# Nanobody design against a rosid pentatricopeptide repeat-containing protein

Target sequence: MYSQCGSVEGLIRVFGEMPDRNVLTWMALVNGLPVHGRIQEALRVSNEMRESGLRPDHITFCGVLVACSHGGLVAEGWQVFDRIENEYCMEPTVEHYGCMVDLIGRAGLIKETFEFVEKMPIRPNAVIWRTLLGES

Starting nanobody, numbered sequentially along the chain: QVQLQESGGGLVQAGGSLRLSCAASGTVSSIYRVGWYRQAPGKERELVAGIISDGSTAYADSVKSRFTISRDNAKNTVYLQMNSLKPEDTAVYYCAAKLNYISVAKYWGQGTQVTVSS

In silico complex, binder last:
């Protein structure tokens, strides 16, 4: 199992040694760390990206929301979701809404999850409906 | 319940200015965020600027430095000052309110037309 441990550990080390960190390197960490169970590190790296002034893209926000969902971090997830519009003037995508449905539903907040889907400003896709039904 | 009404749109020559107003009524003390959106013919609606209850603001890159969002709490009104207007700013402008950050529901105004002639 060295390849999985080595690959994420190697990525972290290279990132820390890079003199110029670009958005692709930040995205690789934010999206990769949750896959390897490194939830708190993913959130820390995401915050460092924010503090560095680099603009996250839609995929990076999905990675952070996935980390929140796996970690059960409902309040943090809402803050990240809110930043999409508030801090970056971006419109959340259906994928971001899907991440939030997963986060809220996994936390056992079933009534809140139904209200979220009912009131979201875009039409839920089939994935969102399957997630909601699986959680209920 | 929150109701929003936009005003201040109109026809202006390129390089000119307009100030849009978004007057809120109803349970206005519960408003967390007001955003200005615009939709040009044949285009998707886009977020232009927003202001939250603590006074923090954010702007789309296309309008940064030219547009300023502000709030007058005594009048329950949010303004969008639009300077150095360009023909590409031509759109219907809408304001929308969110009551708290843990909700996705938005309350929309009916929109006000802004037309920038060259």
């Amino acid at each position: 199992m060295y390849s999985q441990c080595g690959s994420v550990e190697g990525l972290i080390r290279v990132f820390g040694e890079m003199p110029d960190r670009n958005v692709l390197t930040w995205m690789a960490l934010v999206n990769g760390l949750p896959v390897h169970g490194r939830i708190q590190e993913a959130l820390r790296v995401s915050n460092e990206m924010r503090e560095s002034g680099l603009r996250p893209d839609h995929i990076t926000f999905c990675g952070v929301l996935v980390a929140c969902s796996h970690g059960g971090l409902v309040a943090e997830g809402w803050q990240v979701f809110d930043r999409i519009e508030n801090e970056y003037c971006m419109e959340p995508t259906v994928e971001h809404y899907g991440c939030m449905v997963d986060l809220i539903g996994r936390a056992g907040l079933i009534k809140e999850t139904f209200e979220f889907v009912e009131k979201m400003p875009i039409r839920p896709n089939a994935v969102i409906w399957r997630t909601l039904l699986g959680e209920s | 319940q929150v109701q929003l009404q936009e005003s201040g749109g109109g026809l202006v020559q390129a390089g000119g200015s307009l100030r849009l107003s978004c007057a809120a009524s109803g349970t206005v003390s519960s408003i967390y965020r007001v955003g200005w959106y615009r939709q040009a013919p044949g285009k998707e609606r886009e977020l232009v600027a927003g202001i939250i209850s603590d006074g923090s603001t954010a702007y789309a890159d296309s309008v940064k430095s030219r547009f300023t969002i502000s709030r007058d709490n005594a009048k329950n009104t949010v303004y969008l000052q639009m300077n150095s207007l360009k023909p590409e700013d031509t759109a219907v402008y809408y304001c929308a309110a969110k009551l708290n950050y843990i909700s996705v529901a938005k309350y929309w105004g009916q929109g006000t037309q802004v037309t920038v002639s060259s």

All structures and outcomes here come from computation, and none has been measured in an experiment.

## Contacts near the target's W78, C89 and K119

The first candidate makes the swap S103A in the binder's CDR3, where the serine only grazes the target's W78. It is predicted to weaken binding greatly, so the starting design remains the incumbent, the best design so far. The variant has no reliable placement on the target. So faint a contact does not explain this, though the serine hydroxyl may help shape the loop.

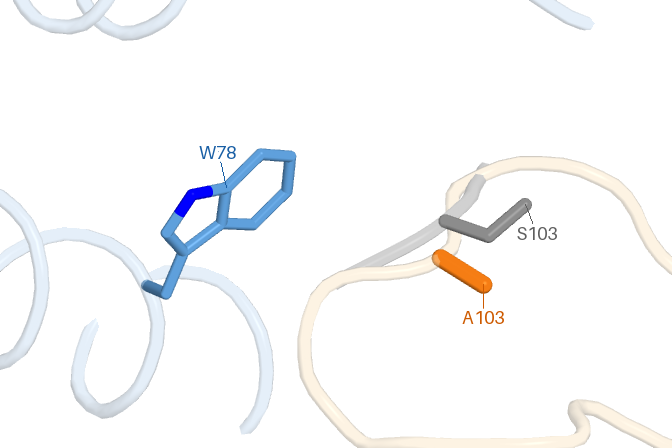
S103A beside the target's W78, with the old side chain in gray, the new one in orange and target residues in blue. Dashes in these pictures mark polar contacts in a single prediction; the description keeps to bonds found in a majority of the models.

In CDR2, Y59W replaces a binder tyrosine that brushes the target's C89. The prediction is strongly deleterious, and the swap is dropped. No dependable complex emerges, so the tryptophan's contacts are unknown. Its larger ring may be hard to accommodate here.

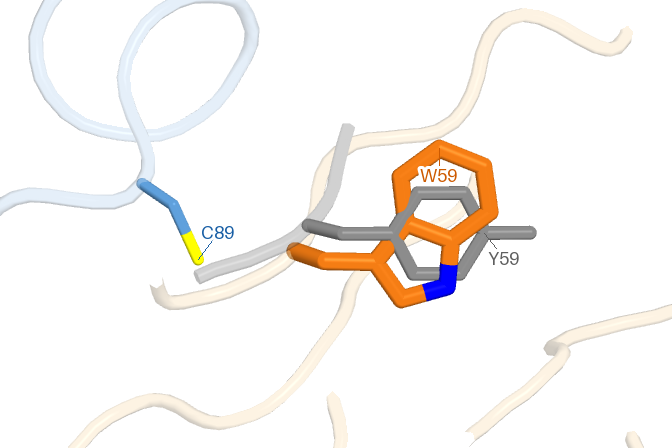
Y59W shown with the target's C89.

A105S adds a hydroxyl to a CDR3 alanine that lies just within reach of the target's K119. This is predicted to be neutral, and the incumbent stays. The serine meets K119 just as lightly, probably being too short to engage it. Elsewhere, binder Y32 loses its hydrogen bond to target N86, and binder V104 loses contact with target Y97 and M120, at no evident net cost.

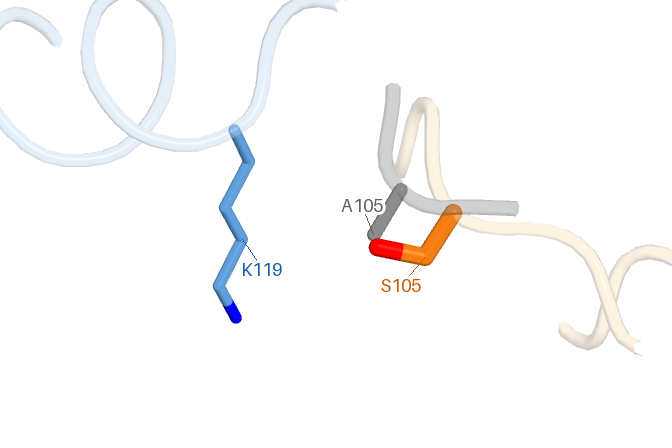
A105S shown with the target's K119.

## CDR1 at the target's D82 and N86

The binder's R33 lies against the target's N86 and hydrogen-bonds to it. The next candidate, R33Q, is predicted to weaken binding severely and is not kept. Its position on the target is uncertain. Glutamine can form hydrogen bonds, but it lacks arginine's reach and positive charge, which may matter beside the target's acidic D82 and E85.

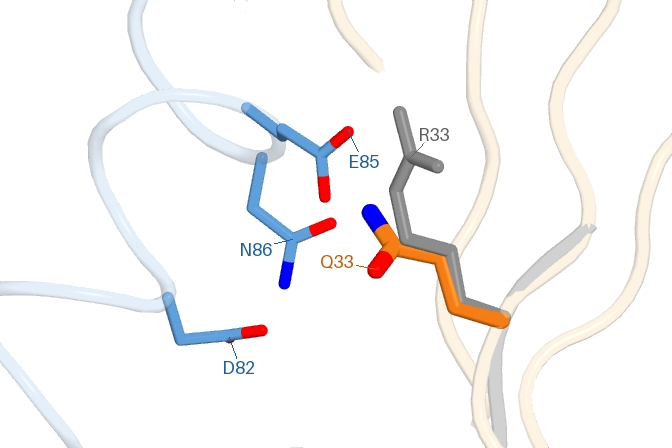
R33Q overlaid on the incumbent's pose, with the target's D82, E85 and N86.

R33Y puts an aromatic ring in place of the same arginine and its hydrogen bond to target N86. Again the predicted effect is strongly deleterious, and R33 stays. The variant cannot be placed reliably. A rigid, neutral ring seems to be a poor stand-in for a flexible cation, even with a hydroxyl at its tip.

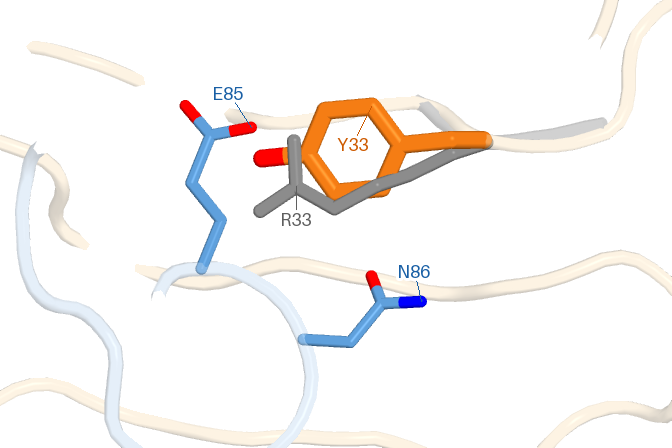
R33Y overlaid on the incumbent's pose, with the target's E85 and N86.

Next door, binder Y32 rests on the target's D82 and hydrogen-bonds to both D82 and N86. Y32G removes the side chain altogether. Binding is predicted to weaken sharply, and the candidate is discarded. No trustworthy arrangement of the two proteins is found. Glycine gives up the tyrosine's packing and polar contacts, and may also loosen CDR1.

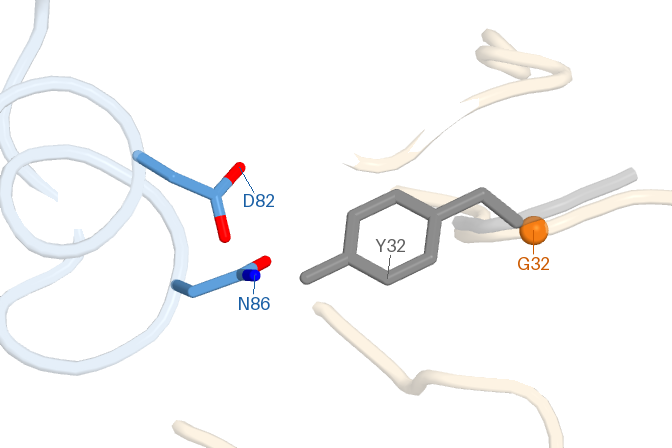
Y32G overlaid on the incumbent's pose, with the target's D82 and N86.

## CDR3 between the target's W78 and K119

V104D changes a CDR3 valine that nestles among the target's F81, Y97, F116, K119, M120 and P121. The swap is predicted to be highly deleterious and is rejected. It leaves no credible bound structure. This patch is mostly aromatic and aliphatic, so stripping water from a carboxylate to bury it there is probably costly, even with K119 nearby.

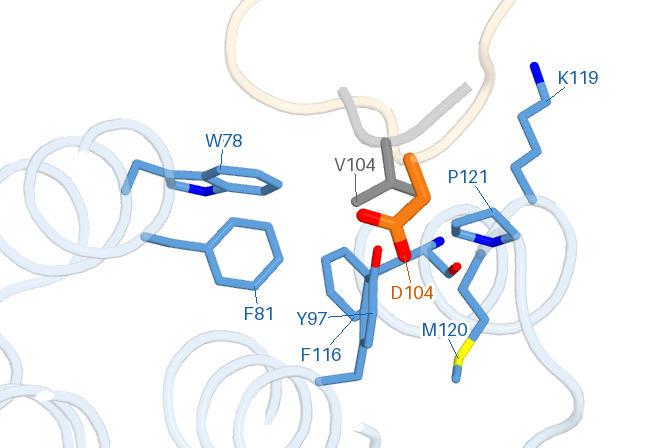
V104D overlaid on the incumbent's pose, with the target's W78, F81, Y97, F116, K119, M120 and P121.

A105E introduces an acid one position along, where the binder's alanine makes only glancing contact with target K119. It is predicted to strengthen binding greatly, and this candidate becomes the incumbent. E105 lies along K119 and forms a salt bridge with it. Glutamate offers both length and a complementary charge, which likely explains why it helps where serine does not.

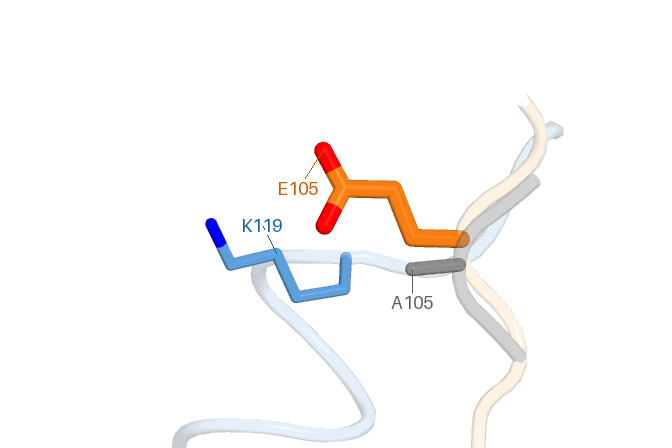
A105E shown with the target's K119.

The following candidate combines Y101F and V104I. In the incumbent, binder Y101 sits against target W78 and D82, while binder V104 contacts target W78, F81, Y97, F116, K119 and M120. Together the swaps are predicted to weaken binding, and neither is kept. F101 retains the tyrosine's neighbors and adds target Q79, and I104 touches the same residues as valine. The contacts therefore do not explain the decline, which could come from the missing hydroxyl, the added bulk or both.

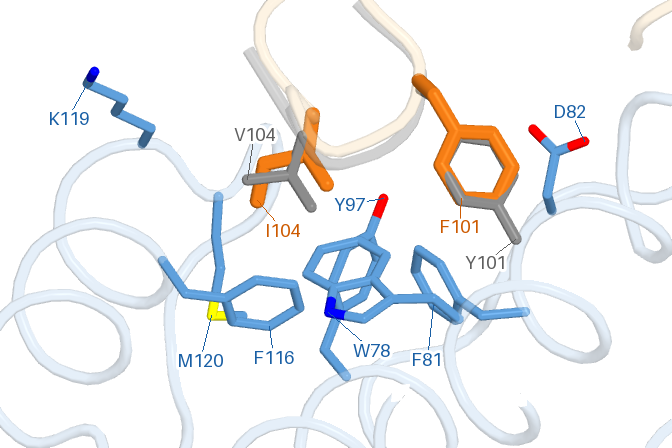
Y101F and V104I among the target's W78, F81, D82, Y97, F116, K119 and M120.

## Polar and nonpolar contacts across the CDRs

Y32F removes only the hydroxyl from the CDR1 tyrosine, which lies on target D82 and hydrogen-bonds to D82 and N86. A large weakening of binding is predicted, so the incumbent is unchanged. The variant has no well-defined position on the target. The ring alone is evidently not enough in the model, which suggests that tyrosine's hydrogen bonding matters on this polar surface.

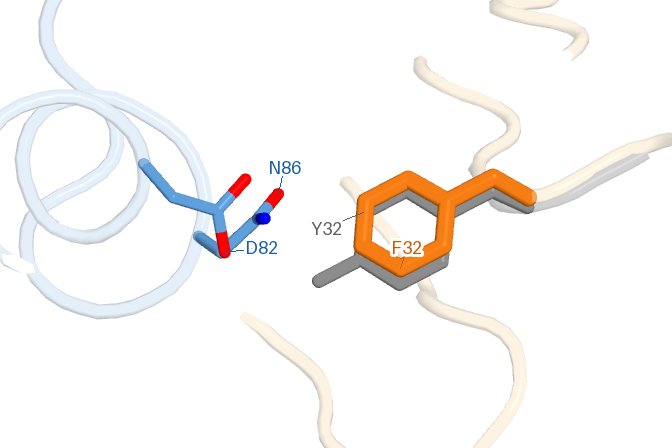
Y32F overlaid on the incumbent's pose, with the target's D82 and N86.

With E105I, a branched hydrocarbon replaces the binder glutamate that lies against target K119 and pairs with its charge. This is predicted to be deleterious, and E105 is retained. Isoleucine still rests on K119 but cannot form the salt bridge, and binder V104 loses contact with target W78. The comparison suggests that charge, beyond packing alone, contributes to glutamate's advantage.

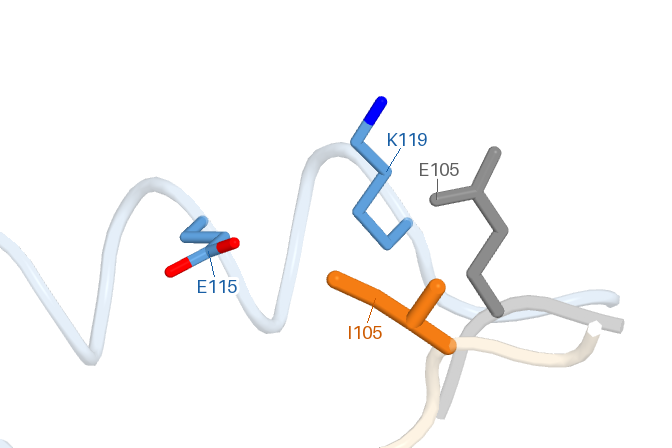
E105I shown with the target's E115 and K119.

I102R alters a CDR3 isoleucine that leans on the target's W78. The swap is predicted to be beneficial and joins A105E in the new incumbent. R102 stays against W78, while binder K106 gains a salt bridge to target E91 and binder V104 loses contact with target F81. Arginine can lie favorably against an aromatic ring, but the gain could also come indirectly from an adjustment of the loop.

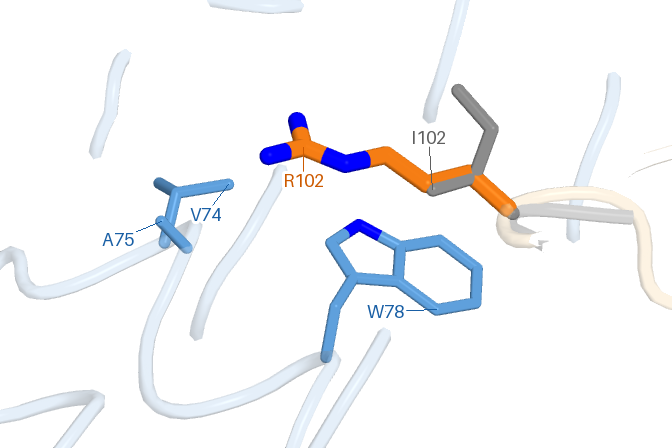
I102R beside the target's V74, A75 and W78.

V104G deletes the binder side chain that now sits against target W78, F116, K119 and M120. Binding is predicted to weaken, so valine stays. Glycine only skims target Y97, F116, K119 and P121. Binder Y101 also loses a hydrogen bond to the backbone of target Q79, although binder Y32 regains one to target N86. Leaving the hydrophobic patch unfilled is the likely cost.

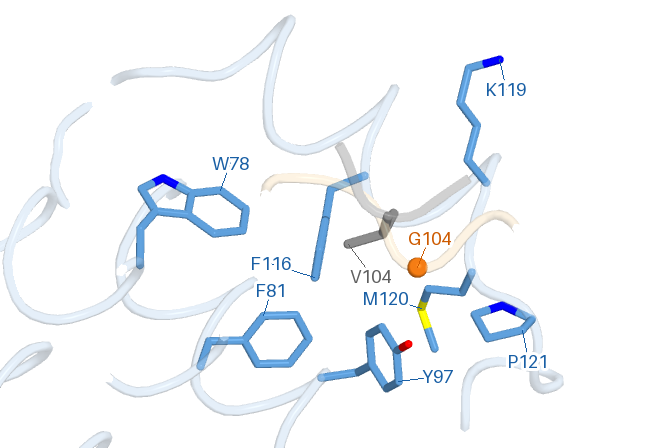
V104G among the target's W78, F81, Y97, F116, K119, M120 and P121.

I52H and V104T arrive together. The binder's I52, in CDR2, rests on target N86, and V104 contacts target W78, F116, K119 and M120. The pair is predicted to be strongly deleterious and is set aside.

H52 remains against N86, which binder R33 now also leans on. T104 touches target Y97 and F116 and hydrogen-bonds to the backbone of K119, but lacks valine's packing with W78 and M120. Binder Y101 loses its bond to the target's Q79 backbone, and binder E105 no longer lies snugly along K119. A polar group at 104 may suit the patch poorly, though the histidine's share of the loss cannot be separated out.

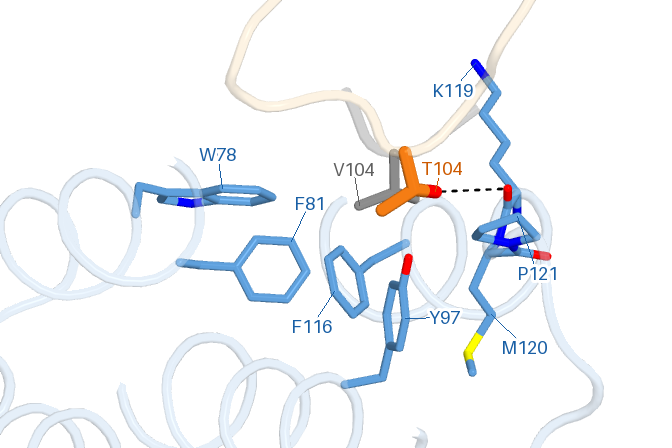
V104T among the target's W78, F81, Y97, F116, K119, M120 and P121.

Y32S puts a much shorter hydroxyl-bearing side chain in place of the binder tyrosine, which at this stage contacts and hydrogen-bonds to target D82. The candidate is predicted to weaken binding and is not adopted. Serine makes no lasting contact with the target, and binder Y101 loses both its bond to the Q79 backbone and its contact with D82. A salt bridge from binder D61 to target R55 and renewed contact between binder V104 and target F81 do not compensate.

Taken with the glycine and phenylalanine results, this suggests that position 32 needs both a hydroxyl and the reach to deliver it. The contacts do not show why the predicted loss is milder here, and the incumbent has changed since those candidates.

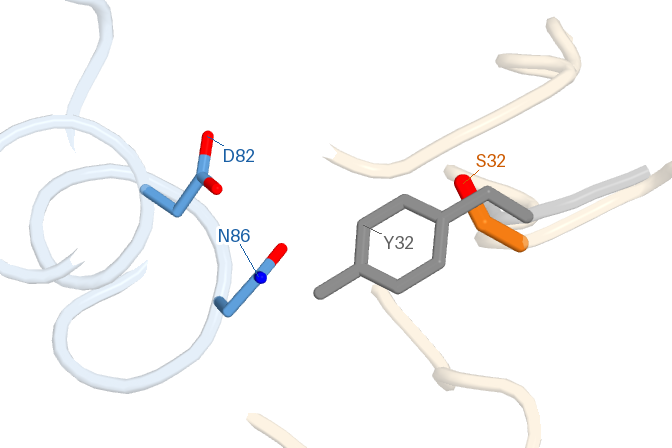
Y32S shown with the target's D82 and N86.

## The surface around the target's E85 and C89

Another candidate pairs Y59V with K106R. Binder Y59 is in marginal contact with target C89, and binder K106 forms salt bridges with target E85 and E91. The combination is predicted to strengthen binding, and both swaps pass into the incumbent.

V59 still only brushes C89, whereas R106 keeps the salt bridges and also reaches target P121. Binder A58 gains contact with target N86 and C89, and binder D61 pairs with target R55. Arginine's broad charged end may fit this site better, and a smaller residue at 59 may let CDR2 settle closer. Neither swap is tested alone, so the credit belongs to the pair.

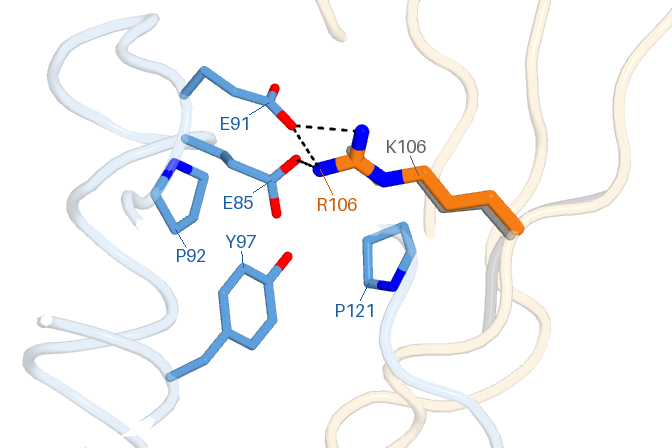
K106R among the target's E85, E91, P92, Y97 and P121.

R33N and A58N place asparagines in CDR1 and CDR2. Binder R33 now lies against target E85, forms a salt bridge with it and hydrogen-bonds to N86, while binder A58 contacts target N86, E87 and C89. The predicted effect is deleterious, and the incumbent stands.

N33 keeps the bond to N86 but loses E85. N58 hydrogen-bonds to the N86 backbone and touches N86 and C89, but no longer E87. Binder L47 gains packing and a backbone hydrogen bond with target E91, while the bond from binder Y37 to target E85 and the salt bridge from binder R106 to E91 disappear. Losing the charge at 33 would fit the glutamine and tyrosine results, but A58N may also contribute.

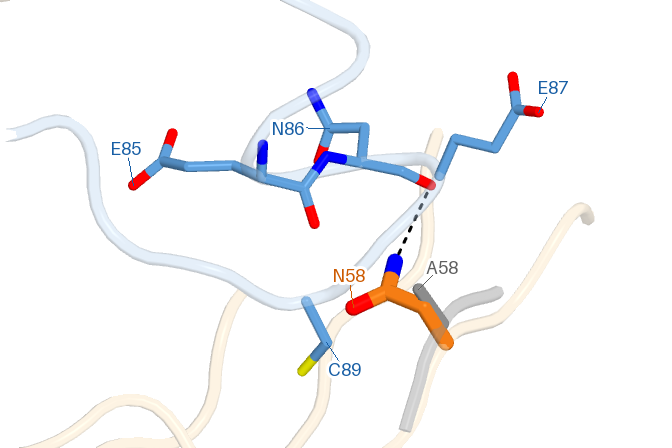
A58N beside the target's E85, N86, E87 and C89.

## The interface as a whole

The best design overall carries Y59V, I102R, A105E and K106R. It is predicted to bind much more strongly than the starting nanobody, and its interface is modelled with confidence.

Final sequence: QVQLQESGGGLVQAGGSLRLSCAASGTVSSIYRVGWYRQAPGKERELVAGIISDGSTAVADSVKSRFTISRDNAKNTVYLQMNSLKPEDTAVYYCAAKLNYRSVERYWGQGTQVTVSS

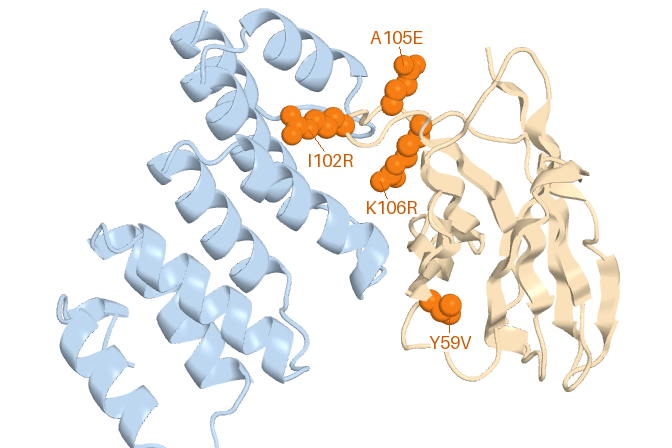
The final complex, with the target in pale blue, the binder in pale orange and the side chains that differ from the start as orange spheres.

The predictions favor a binder that matches the target's charges around a small hydrophobic anchor. That anchor is binder V104, set against target W78, Y97, F116, K119 and M120. Beside it, glutamate at binder position 105 pairs with target K119 and gives the largest predicted gain from a lone swap. Binder Y101 and R102 cover target W78, with arginine preferred to isoleucine at 102.

Along the target's acidic stretch, the predictions favor long hydrogen-bond donors and cations. Binder Y32 reaches target D82, and binder R33 engages target E85 and N86. Binder Y37, K98 and R106 also converge on E85, with R106 extending to target E91. Binder L47, I52 and A58 supply nonpolar contact from target E85 to C89, and binder D61 meets target R55.

The predictions argue against removing the ring or hydroxyl of binder Y32, the charge of R33 or E105, or the side chain of V104. They also disfavor an acid at 104, and the isoleucine and threonine tried there in paired swaps bring no predicted gain. Light contact does not make a position safe to change, since alanine at 103 and tryptophan at 59 are both predicted to be strongly deleterious.